Client: The target is a GHMP kinase C-terminal domain-containing protein from Actinomycetes.

Target sequence: MPFDPEASGITLLLIDSRAPHRHATGEYAQRRASCERAAAVLQVSSLRDVDDLSALAAIGDPLDARRARHVLTENQRVLDFTAALAVSDFAEAGRLLTASHASMRDDFDITTEHLDLIADTAVRSGALGARMTGGGFGGCVIALVPDGRVGDVEQAVRRMVRDAGYEQPLVSRTHAAAGAGPG

Starting minibinder sequence: NVYNEVVAFLKRTFPDREERRYYLSIVLEVFGGGGDDDDDAFDALDNPNPSPEQRERFARRLFPRA

In silico complex, binder last:
Amino acid sequence: MPFDPEASGITLLLIDSRAPHRHATGEYAQRRASCERAAAVLQVSSLRDVDDLSALAAIGDPLDARRARHVLTENQRVLDFTAALAVSDFAEAGRLLTASHASMRDDFDITTEHLDLIADTAVRSGALGARMTGGGFGGCVIALVPDGRVGDVEQAVRRMVRDAGYEQPLVSRTHAAAGAGPG
Amino acid sequence: NVYNEVVAFLKRTFPDREERRYYLSIVLEVFGGGGDDDDDAFDALDNPNPSPEQRERFARRLFPRA
């Protein structure tokens, strides 16, 4: 059977907030320093190499532990998302996007109120899940949306950002989420 | 290392090369930080023995803050 990603009935919707990217050099440096301290406590060169969440108990600084929790749980979310796509479990894929956004907001503290509004609105108006994408402190939200709900999501996001006083977003479709093939 | 696990999973699960690349592109779009190194990331997916630099570049794309 030919591979046909468009058979999924799902759209990846990219929502560019059009906010100027905030100058966050100090914020990035603080996040990197937290991760480096955590990695040193755990005696690894990078948190990317840690595969046991119980290791977090060794990190005494509560902020560094929270940042490390984001990195370690995000590793698992990437693997789980890939597995969900492979079996066309788009509800789970969507849940993982929303969980990732919450982790970036609460544990890594790299989102903005603007991006949080967009992500929350997308989910409330029909997205299976939504997540900030890119480097943080501005940028885009990506949402996993059933094809029939894309108009509702776009309309709701445009209304909510207007009512909050933000610029109108640029909204585009990027990849169709895969549902092609036997798998 | 999550990079090795994603690549190994895609190779094990999808025998079709274009299908593997399509799923990798979605994973990178959702979780990656963006940038001009997409060709290196896709080369690493098709390369059975990626260089240490390719592995590091691919890992940074998936986890730009780690």

Consultant: All structures and binding effects here are computed predictions, not experimental measurements.

Client: What does lysine in place of the binder's Val2 do?

Consultant: Predicted binding is improved, and this mutant becomes the running best. In helix 1, valine rests against the target's Asn75 and Leu79. Lysine trades those contacts for a salt bridge with target Asp51, and that charge pairing probably accounts for the gain.

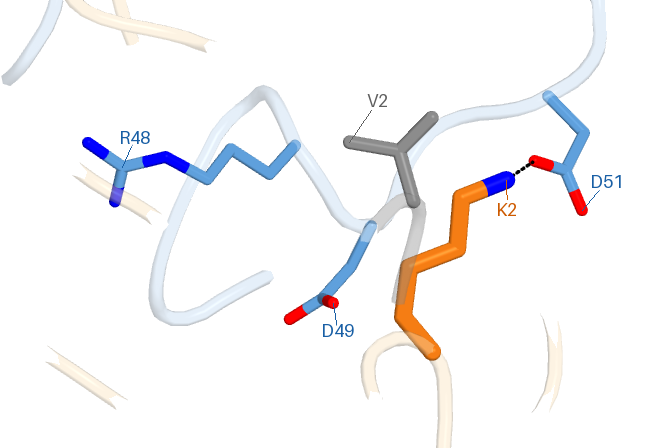
Lysine (orange) in place of Val2 (gray, old binder overlaid on the new pose), with target Arg48, Asp49 and Asp51 in blue. The close-ups each come from a single predicted structure, whose polar contacts are dashed; the discussion ignores those that don't recur across predictions.

Client: Keeping Lys2, what about glutamate in place of Tyr22?

Consultant: Predicted binding is essentially unchanged, so tyrosine stays. Its ring, on helix 2, lies against target Phe3, Pro5 and Ala177, whereas glutamate only grazes Pro2 and Phe3. The binder's Glu19 and Tyr23 gain hydrogen bonds to the backbone of target Met1, which may compensate.

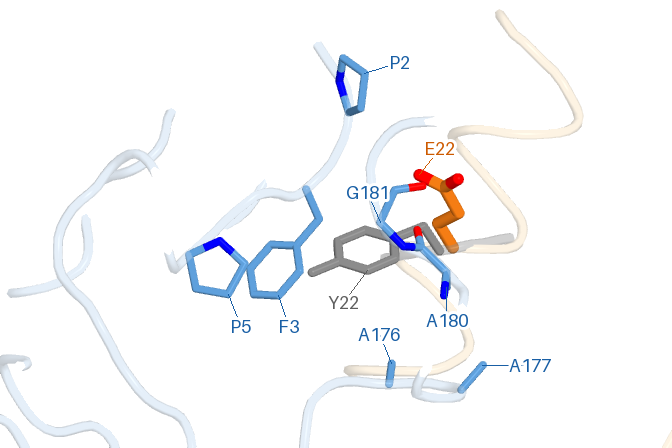
Glutamate in place of Tyr22, with target Pro2, Phe3, Pro5 and Ala177.

Client: And alanine in place of Tyr23, together with aspartate in place of Glu56?

Consultant: Predicted affinity is about the same, and neither mutation is kept. Alanine in helix 2 still touches target Phe3 but loses Leu85, while the shorter aspartate in helix 4 gives up a salt bridge to target Arg48. The binder's Phe14 now reaches target Phe3 and Leu85, perhaps covering for the missing ring.

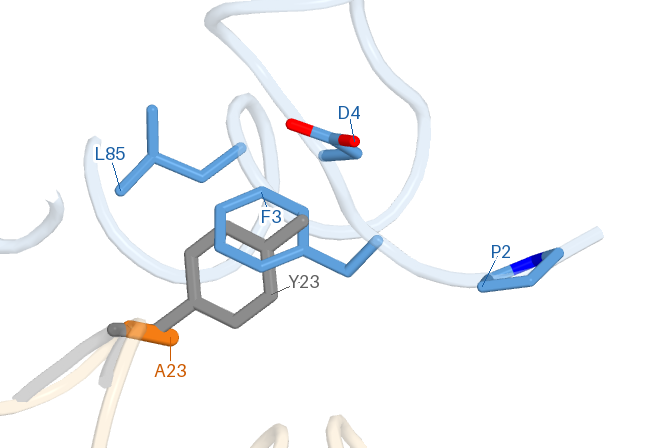
Alanine in place of Tyr23, with target Phe3 and Leu85.

Client: What happens with glutamine in place of Phe31?

Consultant: Predicted binding hardly changes, so the running best stands. This helix 2 ring nestles among target Glu74, Arg77, Val78, Phe81, Leu97 and Arg131, while glutamine makes only glancing contacts. New contacts from its binder neighbours may offset the loss: Val30 meets target Leu97 and Arg131, and the Gly32 backbone hydrogen-bonds to target Thr133.

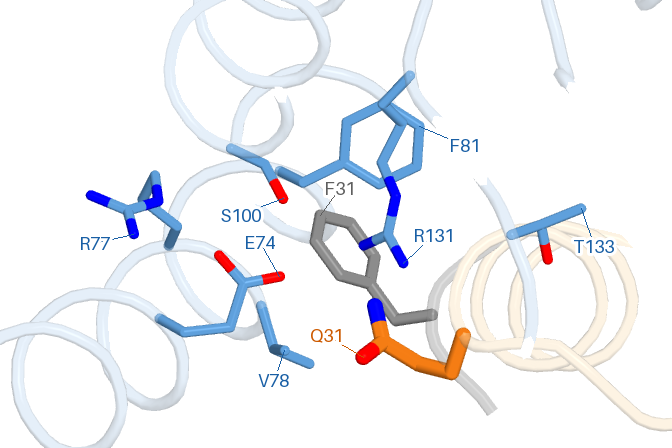
Glutamine in place of Phe31, with target Glu74, Arg77, Val78, Phe81 and Arg131.

Client: How does isoleucine in place of Lys2 fare?

Consultant: Predicted affinity is lower, and lysine remains. Isoleucine cannot form the salt bridge with target Asp51 and merely brushes Arg48 and Asp49. With both valine and isoleucine behind lysine, this position appears to favor positive charge over a branched hydrocarbon.

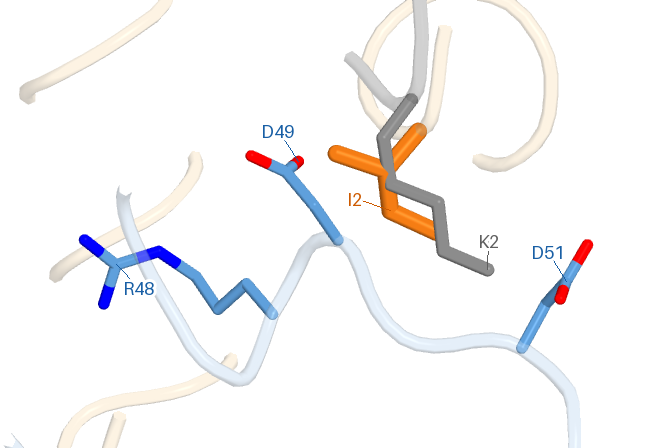
Isoleucine in place of Lys2, with target Arg48, Asp49 and Asp51.

Client: What about glutamate in place of Val30?

Consultant: It is predicted to weaken binding greatly and is dropped. Valine, in helix 2, sits against target Phe81 and Ile142, with backbone hydrogen bonds to Arg131 and Thr133. Glutamate occupies the same spot, adds target Leu97 and loses the Thr133 bond. The likely cost is pulling a charged group out of water into hydrophobic surroundings.

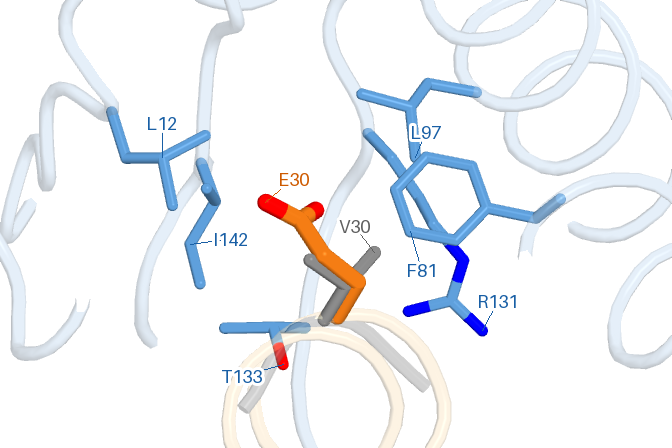
Glutamate in place of Val30, with target Phe81, Leu97, Arg131, Thr133 and Ile142.

Client: And phenylalanine in place of Ser25?

Consultant: This mutant is far less likely to bind, by the model, so serine stays. Serine, on helix 2, only skims target Ala176. The ring presses against both His175 and Ala176, while the binder's Glu29 loses its packing and hydrogen bond with target Thr174. The added bulk may disturb how the helix seats.

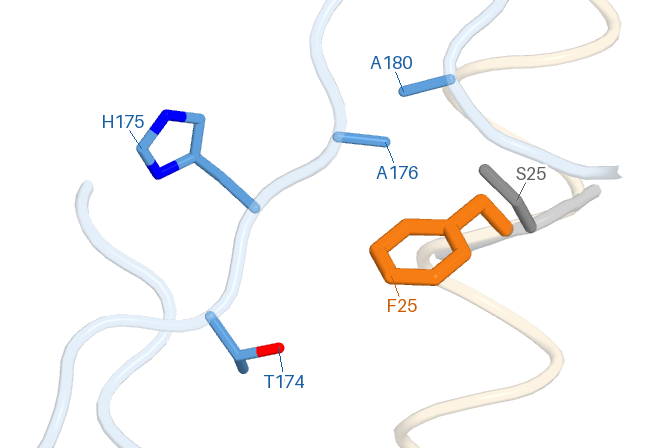
Phenylalanine in place of Ser25, with target Thr174, His175 and Ala176.

Client: What comes of histidine in place of Val30, plus glutamine in place of Arg65?

Consultant: Predicted binding is sharply reduced, and both are discarded. Histidine puts a larger, polar ring among target Leu12, Phe81, Leu97 and Ile142 and loses the backbone bond to Thr133. In the binder's terminal loop, glutamine hydrogen-bonds to target His70 but gives up arginine's packing against His70, Val71 and Phe108 and its bond to the Gly134 backbone. The glutamate result makes position 30 the suspect, though the two effects cannot be separated.

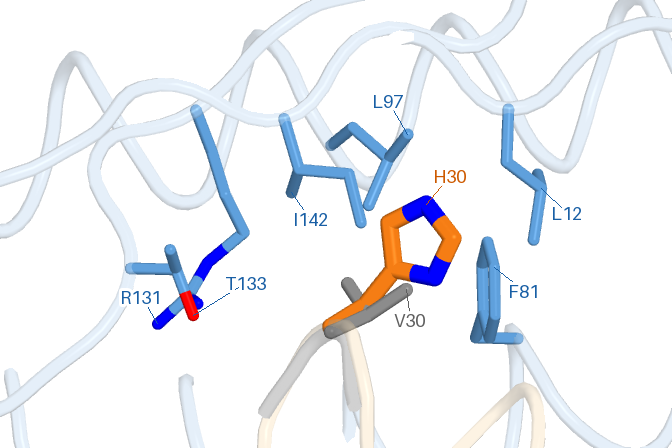
Histidine in place of Val30, with target Leu12, Phe81, Leu97 and Ile142.

Client: What does valine in place of Phe9 do?

Consultant: It lowers predicted affinity, so phenylalanine is retained. From helix 1, the ring spans target Leu79 and Thr82, while valine reaches only Thr82. The binder's Phe14 and Phe63 also lose contact with this patch, suggesting that the large ring supports the packing around it.

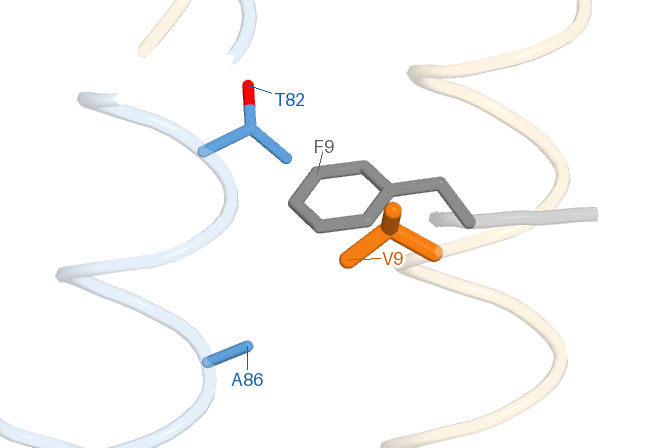
Valine in place of Phe9, with the old binder overlaid on the new pose, beside target Thr82 and Ala86.

Client: How about tryptophan in place of Ser25?

Consultant: Predicted affinity is much lower, and serine again stays. Tryptophan lies along target Thr174, His175 and Ala176, a stretch serine scarcely reaches. The bond from binder Glu29 to target Thr174 disappears again, but it also goes without penalty in the Gln31 mutant, so bulk seems the better explanation. More contact need not mean a better fit.

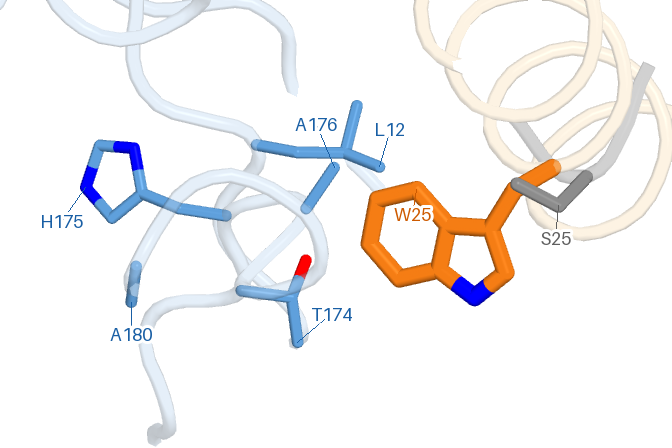
Tryptophan in place of Ser25, with target Thr174, His175 and Ala176.

Client: What about arginine in place of Glu5, with histidine in place of Arg65?

Consultant: The pair is predicted to strengthen binding and joins Lys2 in the running best. In helix 1, glutamate holds a negative charge near target Asp51, whereas arginine forms a salt bridge with it. At position 65, histidine removes a positive charge near target Arg131, hydrogen-bonds to His70 and fits against His70, Met104 and Phe108, though the Val71 and Gly134 contacts go. Each mutation plausibly relieves a repulsion, and neither can be credited alone.

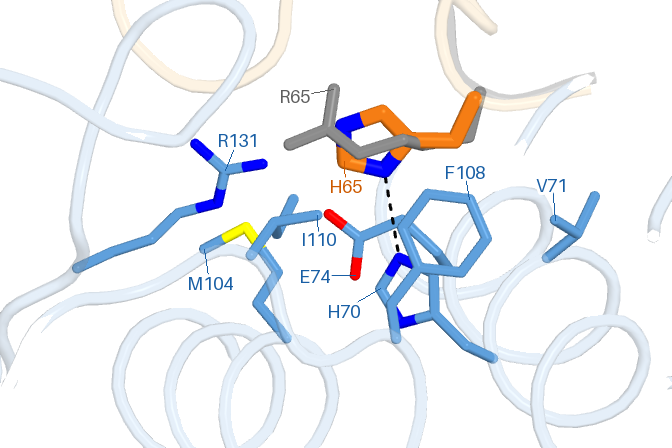
Histidine in place of Arg65, with target His70, Met104, Phe108 and Arg131.

Client: On that background, what does tyrosine in place of Ala59 do?

Consultant: It leaves predicted binding about where it is and is not adopted. Alanine in helix 4 already touches target Arg48. Tyrosine keeps that contact and adds a hydrogen bond to target Asp49, which may do little more than replace bonds to water.

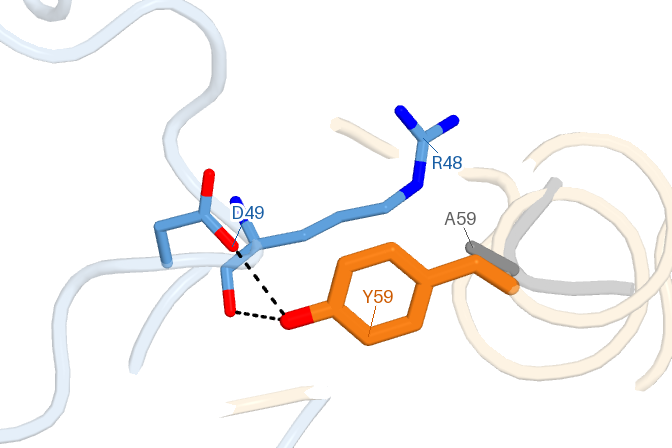
Tyrosine in place of Ala59, with target Arg48 and Asp49.

Client: And leucine in place of Val6, alongside aspartate in place of Pro64?

Consultant: Predicted binding is greatly reduced, so neither is carried forward. In helix 1, valine hardly reaches target Leu79, while leucine settles against Leu79 and Thr82. In the terminal loop, proline has no stable target partner, while aspartate forms a salt bridge with Arg48. However, binder Phe9, Phe14 and Phe31 lose target Leu79, Thr82 and Leu97, respectively. Crowding by leucine or the loss of proline's rigidity could be responsible.

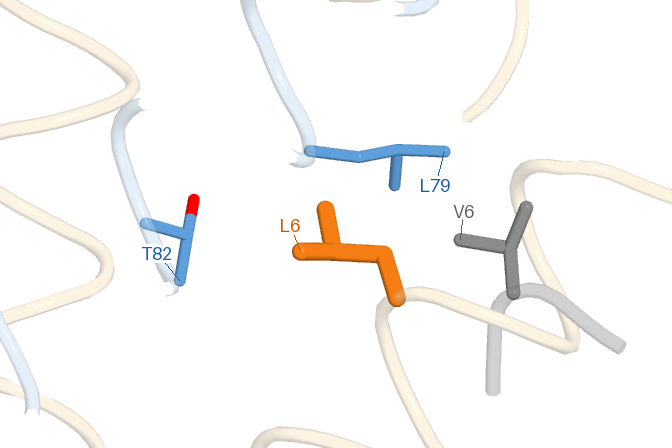
Leucine in place of Val6, with target Leu79 and Thr82.

Client: What if glutamate in place of Tyr22 comes with valine in place of Ala66?

Consultant: That mutant is less likely to bind, by the model, and is set aside. Glutamate again exchanges the ring's packing against target Phe3 and Pro5 for light contact. The binder's terminal alanine tucks against target Leu47 and Arg48, where valine sits only loosely. Glutamate's earlier neutral result points toward valine as the cause, but the background differs, so that remains uncertain.

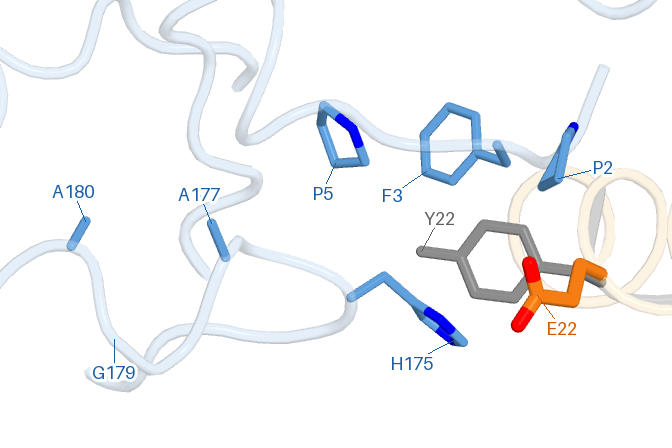
Glutamate in place of Tyr22, with target Pro2, Phe3 and Pro5.

Client: How does isoleucine in place of Val30 compare?

Consultant: Predicted affinity is similar, and valine stays. Isoleucine keeps target Phe81 and Ile142 and adds Leu97. Like glutamate and histidine, it loses the backbone bond to target Thr133, so that loss alone seems harmless. What appears to matter is a compact, nonpolar side chain.

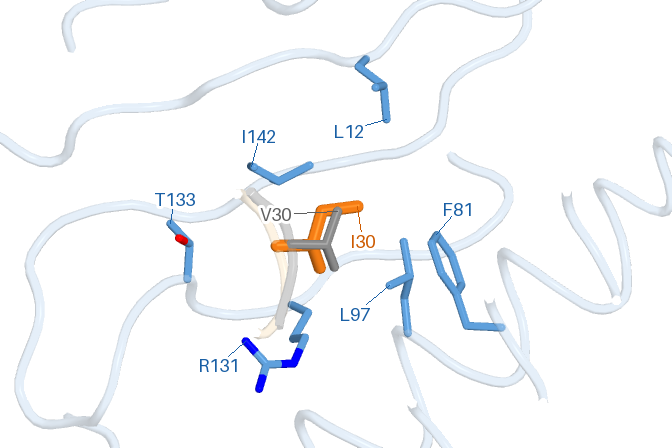
Isoleucine in place of Val30, with target Phe81, Leu97, Thr133 and Ile142.

Client: And valine in place of Tyr23?

Consultant: Predicted binding is reduced, so tyrosine is kept. Valine holds on to target Phe3 but loses Leu85, which the binder's Ile26 also stops touching. Size alone is an unlikely explanation, since alanine is tolerated here in the earlier double mutant. Valine's branching near the backbone may suit helix 2 less well.

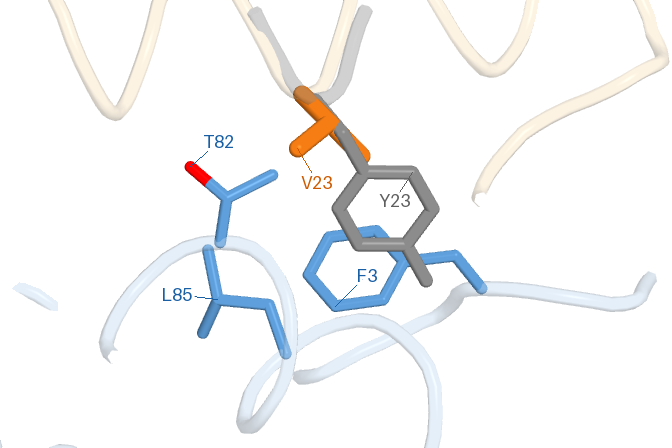
Valine in place of Tyr23, with target Phe3, Thr82 and Leu85.

Client: Which design is best overall?

Consultant: The one with lysine in place of Val2, arginine in place of Glu5 and histidine in place of Arg65. Its predicted affinity is far higher than the starting design's, and its interface is modelled with confidence.

Its sequence: NKYNRVVAFLKRTFPDREERRYYLSIVLEVFGGGGDDDDDAFDALDNPNPSPEQRERFARRLFPHA

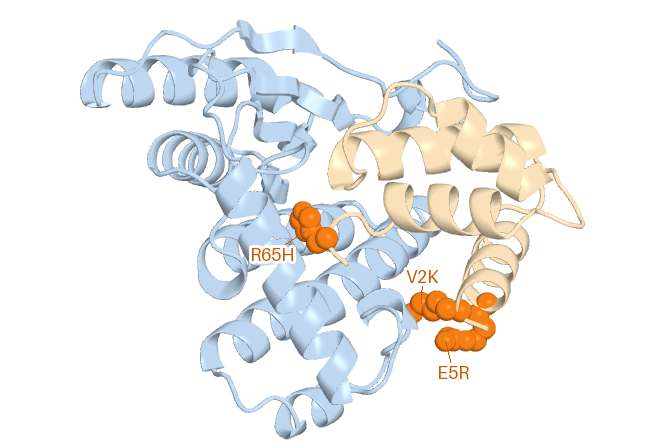
The whole complex, with the target pale blue, the binder pale orange, and the binder's Lys2, Arg5 and His65 side chains as orange spheres.

Client: So what does this target want from a binder?

Consultant: The predictions favor a hydrophobic centre with matched charges around it. Binder position 30 does best with valine or isoleucine against target Phe81 and Ile142, and position 9 with a large ring across target Leu79 and Thr82. The binder's Ile26, Val27 and Phe63 add nonpolar packing, though no mutation tests them. Its Tyr22 and Phe31 also contact the target, yet each tolerates a polar replacement on its own.

At the edges, the predictions favor lysine at position 2, facing target Asp51. They also favor arginine at 5, facing the same aspartate, combined with histidine at 65 beside target His70 and Phe108.

They argue against charged or polar side chains at binder position 30, large aromatics at 25, branched hydrocarbons at 2 and valine at 9 or 23, as well as the pairs Leu6 with Asp64 and Glu22 with Val66. Here, predicted affinity gains more from matching the target's charges while preserving the central packing than from adding bulk.